# Substitutions in a nanobody designed against a PRD domain-containing protein

The target was a PRD domain-containing protein from Erysipelotrichaceae.

Target sequence: MLKERMDILQQASVISQEVSDYVKQVIDLLEPSFSEKESGMEMFTTHLAMATQRIINQDEVEQLDEAIWNDVLKSPCYDLAEQTFITIEEMAPCKFPEGEKRFLMMHLCNLHQ

Starting nanobody, numbered sequentially along the chain: QVQLQQSGGGLVQAGGSLRLSCAASGRNFRIILMGWFRQAPGKEREFVGGINKGNGIITYADSVRGRFTISRDDAKATVYLQMNSLKPEDTAVYYCATLVMRYGGGILDDILIWGQGTQVTVSS

A model of the two together, with the target as the first chain:
Amino acid sequence: MLKERMDILQQASVISQEVSDYVKQVIDLLEPSFSEKESGMEMFTTHLAMATQRIINQDEVEQLDEAIWNDVLKSPCYDLAEQTFITIEEMAPCKFPEGEKRFLMMHLCNLHQ
Amino acid sequence: QVQLQQSGGGLVQAGGSLRLSCAASGRNFRIILMGWFRQAPGKEREFVGGINKGNGIITYADSVRGRFTISRDDAKATVYLQMNSLKPEDTAVYYCATLVMRYGGGILDDILIWGQGTQVTVSS
Repeated sequence: MLKERMDILQQASVISQEVSDYVKQVIDLLEPSFSEKESGMEMFTTHLAMATQRIINQDEVEQLDEAIWNDVLKSPCYDLAEQTFITIEEMAPCKFPEGEKRFLMMHLCNLHQ
Repeated sequence: QVQLQQSGGGLVQAGGSLRLSCAASGRNFRIILMGWFRQAPGKEREFVGGINKGNGIITYADSVRGRFTISRDDAKATVYLQMNSLKPEDTAVYYCATLVMRYGGGILDDILIWGQGTQVTVSS
């Protein structure tokens, strides 16, 4: 229950209502394409919620390992993942800095596999 | 791997008190949230209270505010729920939940993990 997880995080004051509503819209967009990927969607949507809230809070994260990022760049799924990322970012309440984008792209490549 | 161990619970008369605990163990994780949820028979799981470990803010559901208190022992990675002035309406299975940021092997995951649950029964 992907949307229920967002309600839980919001009730616990980990994410704002604005972030919860954003991620629920992304869930509606992506769930038809990834219905067979329940675990991956759970990880991605939880990570998206936390990443968006970190950006709003101006919190920083450590950089994704460069070797892993090079693997993401070489993924046959990279172009599809980037198209999905662009769509998700257009819906977002914030712009995603490169550090958060790279983690999201890794998760999106895993979803599209 | 992150694991949660819950303890406490049981049967108590209305007006009584119980204390629940939830301990997190494992390696390569940072706790973002430790919180408590409950589910009564035939009802949806509802938030009881939790602590945001990033800013220290403790939040309670309106139904328990003033009666329940959350405390922590960071050395043991443990969060406690002190439940006072218990009512029959507090009867439920209580779940500890932990949101962790797991960073290892060059990967970062944000994961919500649930404890096994413990029964709290408040008799009138």

All structures and binding outcomes described here were computed, not measured.

## L112F

As a result of L112F, the nanobody gained considerable predicted affinity over the starting design. In CDR3, L112 had rested against target R5, whereas F112 contacted target L9, suggesting that the larger ring suited the nonpolar part of this helix. Elsewhere, binder N52 gained a hydrogen bond to the backbone of target A12, binder I32 reached target V14, and framework contacts with target I8 and Q11 rearranged. This variant became the current lead.

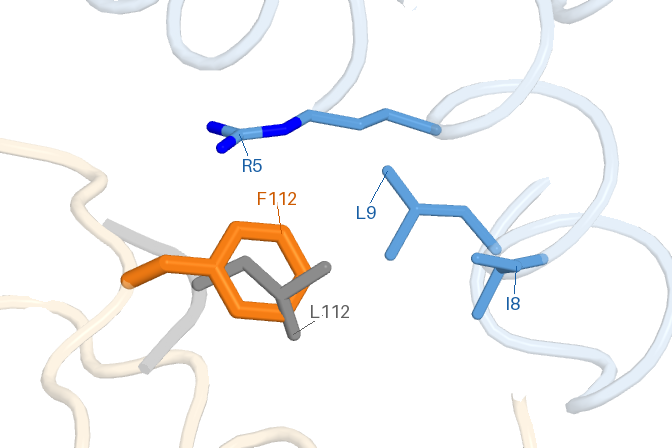
L112F beside target R5, I8 and L9, with the old side chain in gray, the new one in orange and target residues in blue. The close-ups each come from a single predicted structure, whose polar contacts are dashed; the description keeps to bonds found in a majority of the models.

## G105I

The G105I variant was predicted to bind more weakly than the current lead and was dropped. Both glycine and isoleucine at this CDR3 position only grazed target I68, while nearby binder I107 lost its packing against target I68 and M106. The branched side chain may have distorted the loop without adding a useful contact.

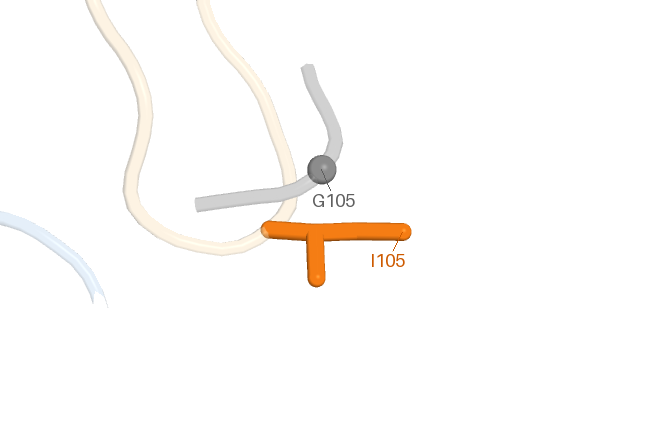
Close-up of G105I, with no target residue near enough to be drawn.

## N55S + L99G

The modelled interface of N55S + L99G was much poorer than that of the current lead, and neither substitution was kept. No reliable binding arrangement emerged. In CDR2, N55 had only brushed target S13, whereas L99 in CDR3 had packed against target M50. Loss of that hydrophobic side chain was the likelier cause, although the substitutions were not separated.

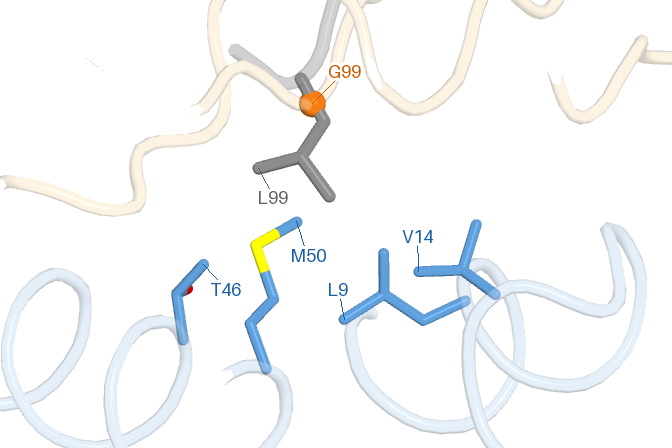
L99G with target L9, V14, T46 and M50.

## L99I

According to the prediction, L99I made the nanobody far worse at holding the target, so leucine was retained. I99 kept the contact with target M50 and added one with L9. However, binder I32, F47 and N52 lost the contacts that had appeared with L112F. Branching closer to the backbone may have shifted how the nanobody sat, which would mean that shape mattered here as well as hydrophobicity.

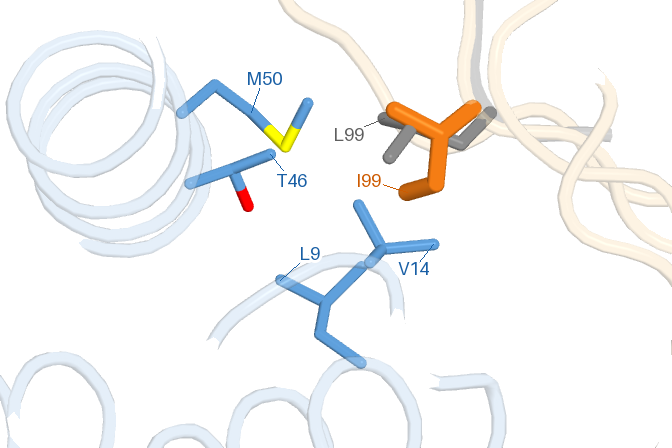
L99I with target L9, V14, T46 and M50.

## G106T

With G106T in place, the nanobody was expected to bind less well than the current lead, which stayed unchanged. G106 in CDR3 had formed a backbone-to-backbone hydrogen bond with target D65, and threonine replaced it with simple packing on that residue. Binder T59 also lost its contacts with target Q11, and binder F47 left target I8. Glycine's flexibility probably helped the two backbones pair.

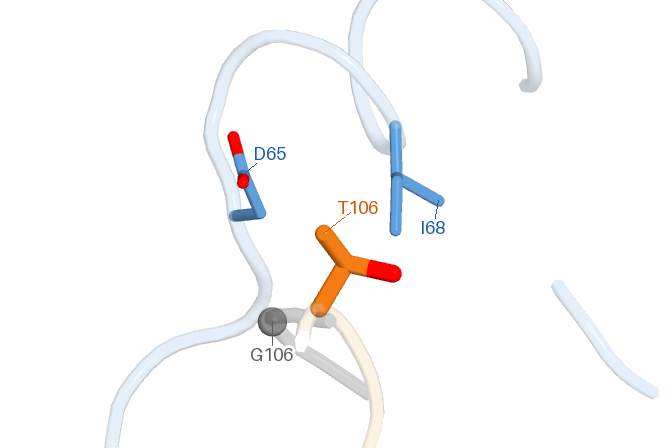
G106T with target D65 and I68.

## G106L + D110Q

Compared with the current lead, G106L + D110Q was far weaker in predicted binding and was discarded. The model could not place it on the target with confidence. Besides replacing the glycine that bonded to target D65, it removed the charge of D110 in CDR3, which had formed a salt bridge with target R54, hydrogen-bonded to H47 and packed against H47 and M50. Either substitution could have contributed.

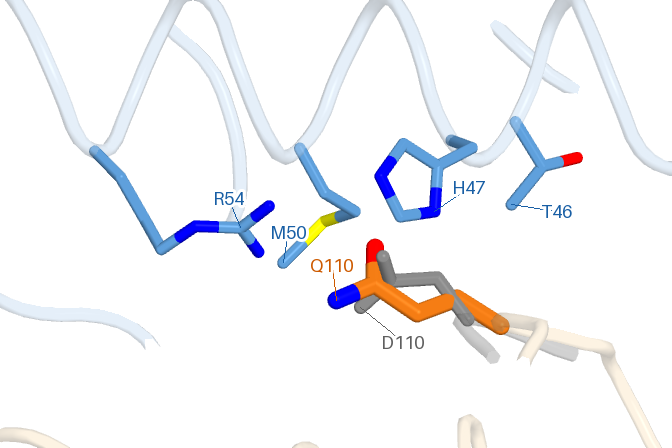
D110Q with target T46, H47, M50 and R54.

## V100I + D110Y

The V100I + D110Y pair brought a gain in predicted affinity and became the current lead. Position 100 in CDR3 made no persistent target contact with either side chain. Y110 lay against target T46, H47 and M50 and hydrogen-bonded to R54, so the former salt bridge was evidently dispensable. Binder R45 gained a salt bridge with target E4, while contacts from binder I32, F47 and N52 shifted. Tyrosine's broad ring and polar tip offered a reasonable explanation, but its effect was not isolated from V100I.

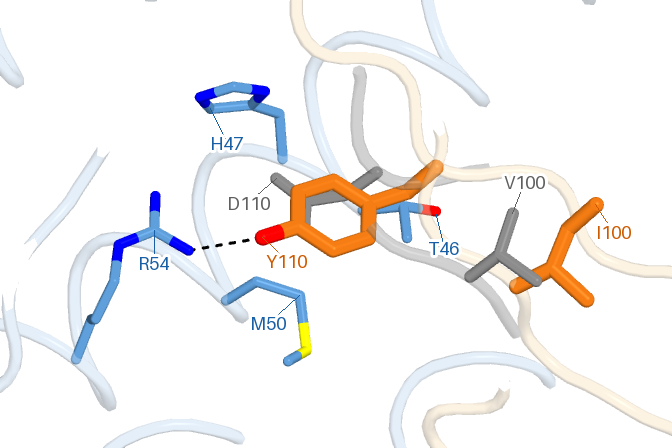
D110Y and V100I, shown with target T46, H47, M50 and R54.

## Y110I

Predicted binding of the Y110I variant was much weaker than that of the current lead, so tyrosine stayed. No dependable model of the complex was obtained. Isoleucine lacks both the flat ring that had covered target T46, H47 and M50 and a polar group for R54, suggesting that hydrophobicity alone was insufficient here.

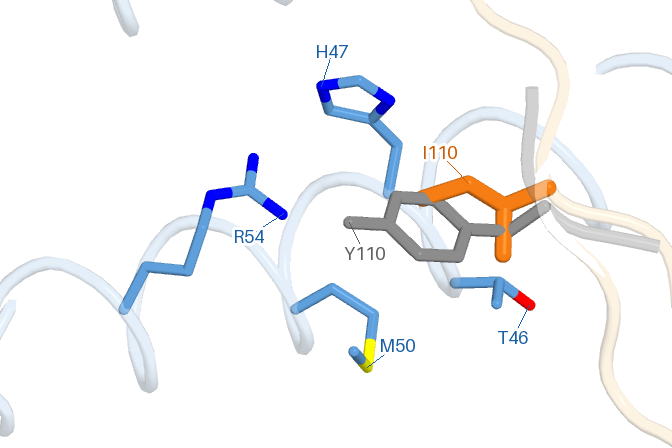
Y110I with target T46, H47, M50 and R54.

## N52F + I107F

The computed interface of N52F + I107F fell far below that of the current lead, and the pair was set aside. In CDR2, F52 packed on target S13 and V14 but could not reproduce the asparagine's hydrogen bond to the S13 backbone. In CDR3, F107 only skimmed target I68, where isoleucine had packed against I68 and M106. Binder Y103 and L108 also lost contacts. The lost bond, a poorly fitting ring or both may have been responsible.

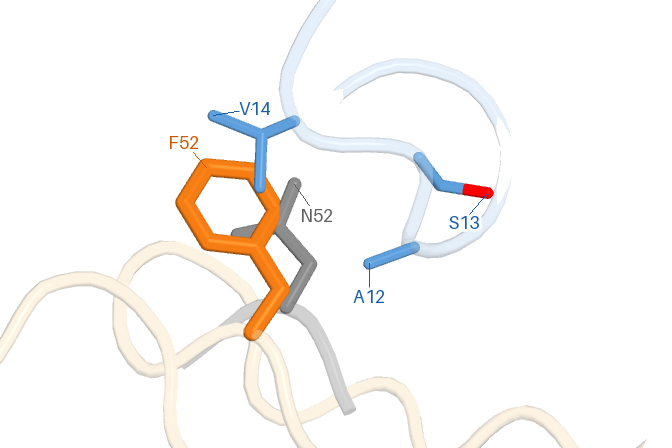
N52F with target A12, S13 and V14.

## Y110I + F112Q

The prediction indicated that Y110I + F112Q left the nanobody far less able to hold the target, and the current lead was kept. No credible bound arrangement was found. The variant removed two aromatic side chains: Y110, beside target H47 and M50, and F112, which by then rested on target R5 and I8. Since Y110I alone had been similarly damaging, the effect of glutamine could not be judged.

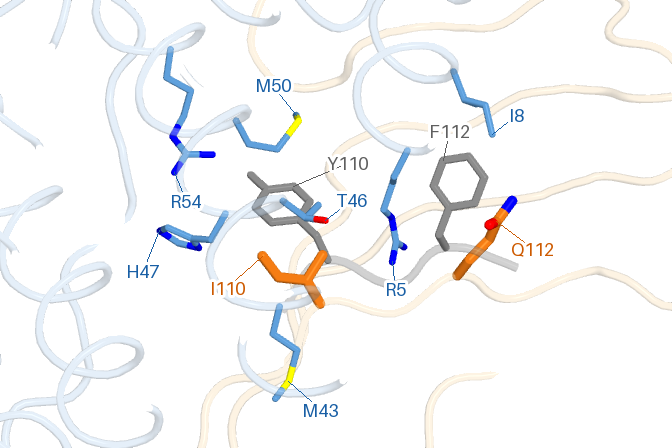
Y110I and F112Q with target residues including R5, I8, H47, M50 and R54.

## G106I

Carrying G106I, the nanobody was expected to bind worse than the current lead, and glycine was retained. I106 packed against target D65 and I68 but, like threonine, gave up the backbone hydrogen bond to D65. Binder Y103 exchanged its bond to the backbone of target Q63 for one to E62. Added packing again seemed a poor trade for backbone pairing.

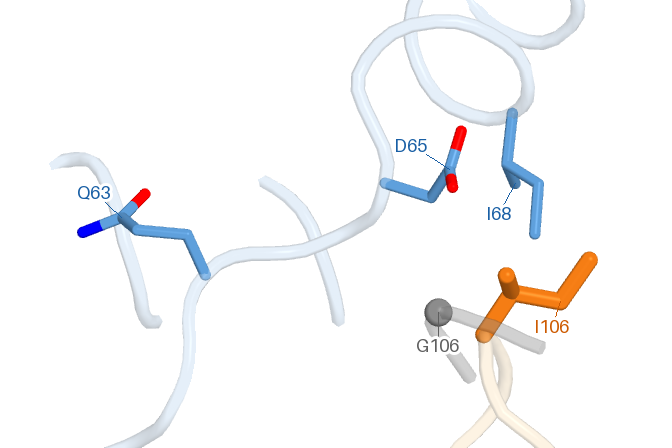
G106I with target Q63, D65 and I68.

## I32P

Relative to the current lead, I32P was much weaker in modelled binding and was not carried forward. I32 in CDR1 had only lightly touched target V14 and M50, and proline packed on M50. These contacts did not explain the loss, although proline may have constrained the loop unfavorably.

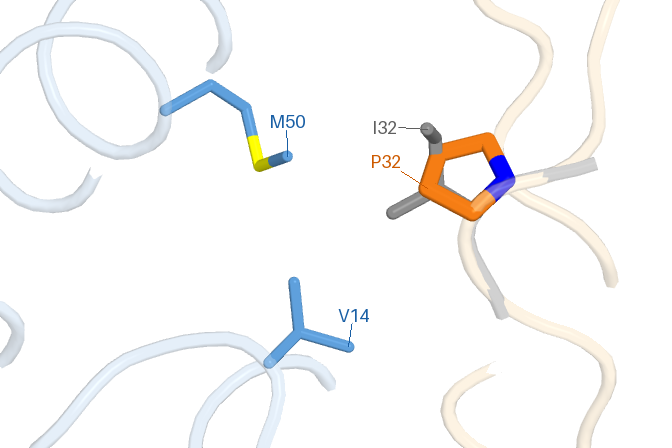
I32P with target V14 and M50.

## K53F + G104S

As a result of K53F + G104S, predicted affinity rose, and this variant became the current lead. Neither position 53 in CDR2 nor position 104 in CDR3 made a lasting target contact before or after substitution. The contacts therefore left the gain unexplained, and it could not be assigned to either change.

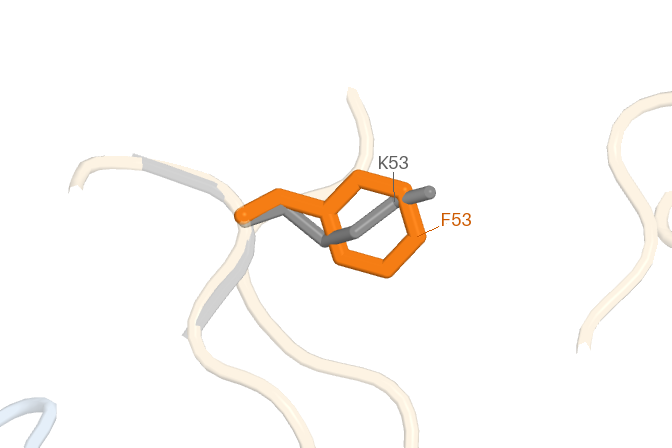
Close-up of K53F, with no target residue within drawing range.

## Y103L

The Y103L variant had weaker predicted binding than the current lead and was dropped. Y103 in CDR3 had packed against target E62 and hydrogen-bonded to the backbone of Q63. Leucine preserved only the packing, so the lost bond probably mattered along this polar target loop.

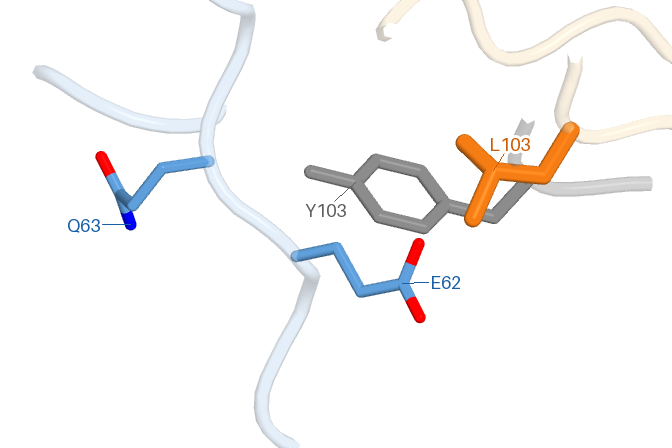
Y103L with target E62 and Q63.

## L33M + Y103R

The modelled interface of L33M + Y103R was about as good as that of the current lead, which was not replaced. In CDR1, M33 kept leucine's contact with target V14 but not with A12. R103 formed a salt bridge with target E62 but lacked the bond to Q63, and binder G106 lost its bond to target D65. Meanwhile, binder T59 gained a hydrogen bond to target S13, and binder L99 reached target L9. These gains and losses may have offset one another.

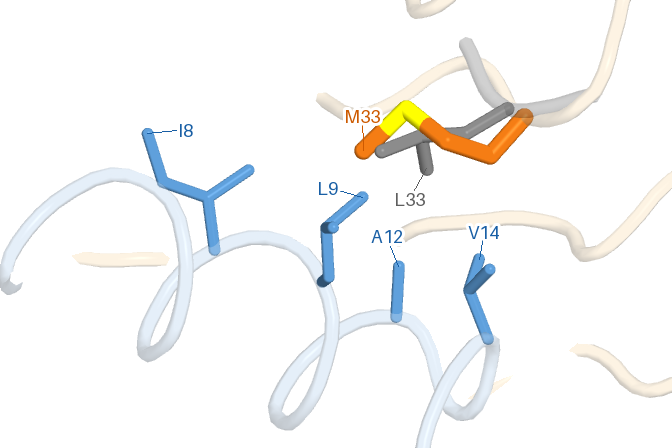
L33M with target I8, L9, A12 and V14.

## L33M

According to the prediction, L33M alone made the nanobody better at holding the target, and it became the current lead. M33 again contacted target V14, and the new contacts of binder T59 and L99 recurred, this time with the bonds to target Q63 and D65 intact. Flexible, unbranched methionine may have let its neighbors settle closer. The comparison also implied that Y103R had cancelled this benefit in the preceding variant.

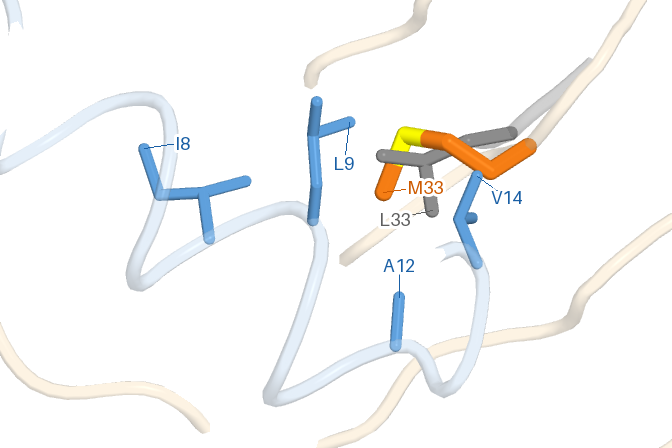
L33M as a single substitution, with target I8, L9, A12 and V14.

## Final design and the preferences of the target

The best design carried L33M + K53F + V100I + G104S + D110Y + L112F. Its interface was modelled with confidence, and it was predicted to bind far better than the starting nanobody.

Final sequence: QVQLQQSGGGLVQAGGSLRLSCAASGRNFRIIMMGWFRQAPGKEREFVGGINFGNGIITYADSVRGRFTISRDDAKATVYLQMNSLKPEDTAVYYCATLIMRYSGGILDYIFIWGQGTQVTVSS

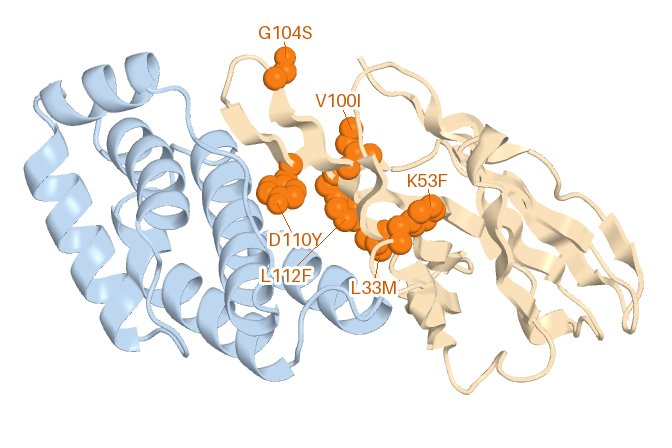
The final complex, with the target in pale blue, the nanobody in pale orange and side chains that differ from the start as orange spheres.

The predictions favored hydrophobic cover for target R5, I8, L9, V14 and M50. The binder supplied this through an aromatic ring at 112, methionine at 33 and leucine at 99, supported by framework F37 and W114. At binder position 110, the favored designs carried tyrosine, which combined packing on target T46, H47 and M50 with a hydrogen bond to R54. Aliphatic I107 and L108 of the binder extended the interface to target I68 and F103.

Along the target's loops, the predictions favored hydrogen bonds to the backbone: from binder N52 to S13, from Y103 to Q63, and from G106 to D65. They disfavored trading these bonds for extra packing or a salt bridge. They also argued against isoleucine at binder positions 99, 105 and 110, proline at 32, and the replacement of glycine at 106.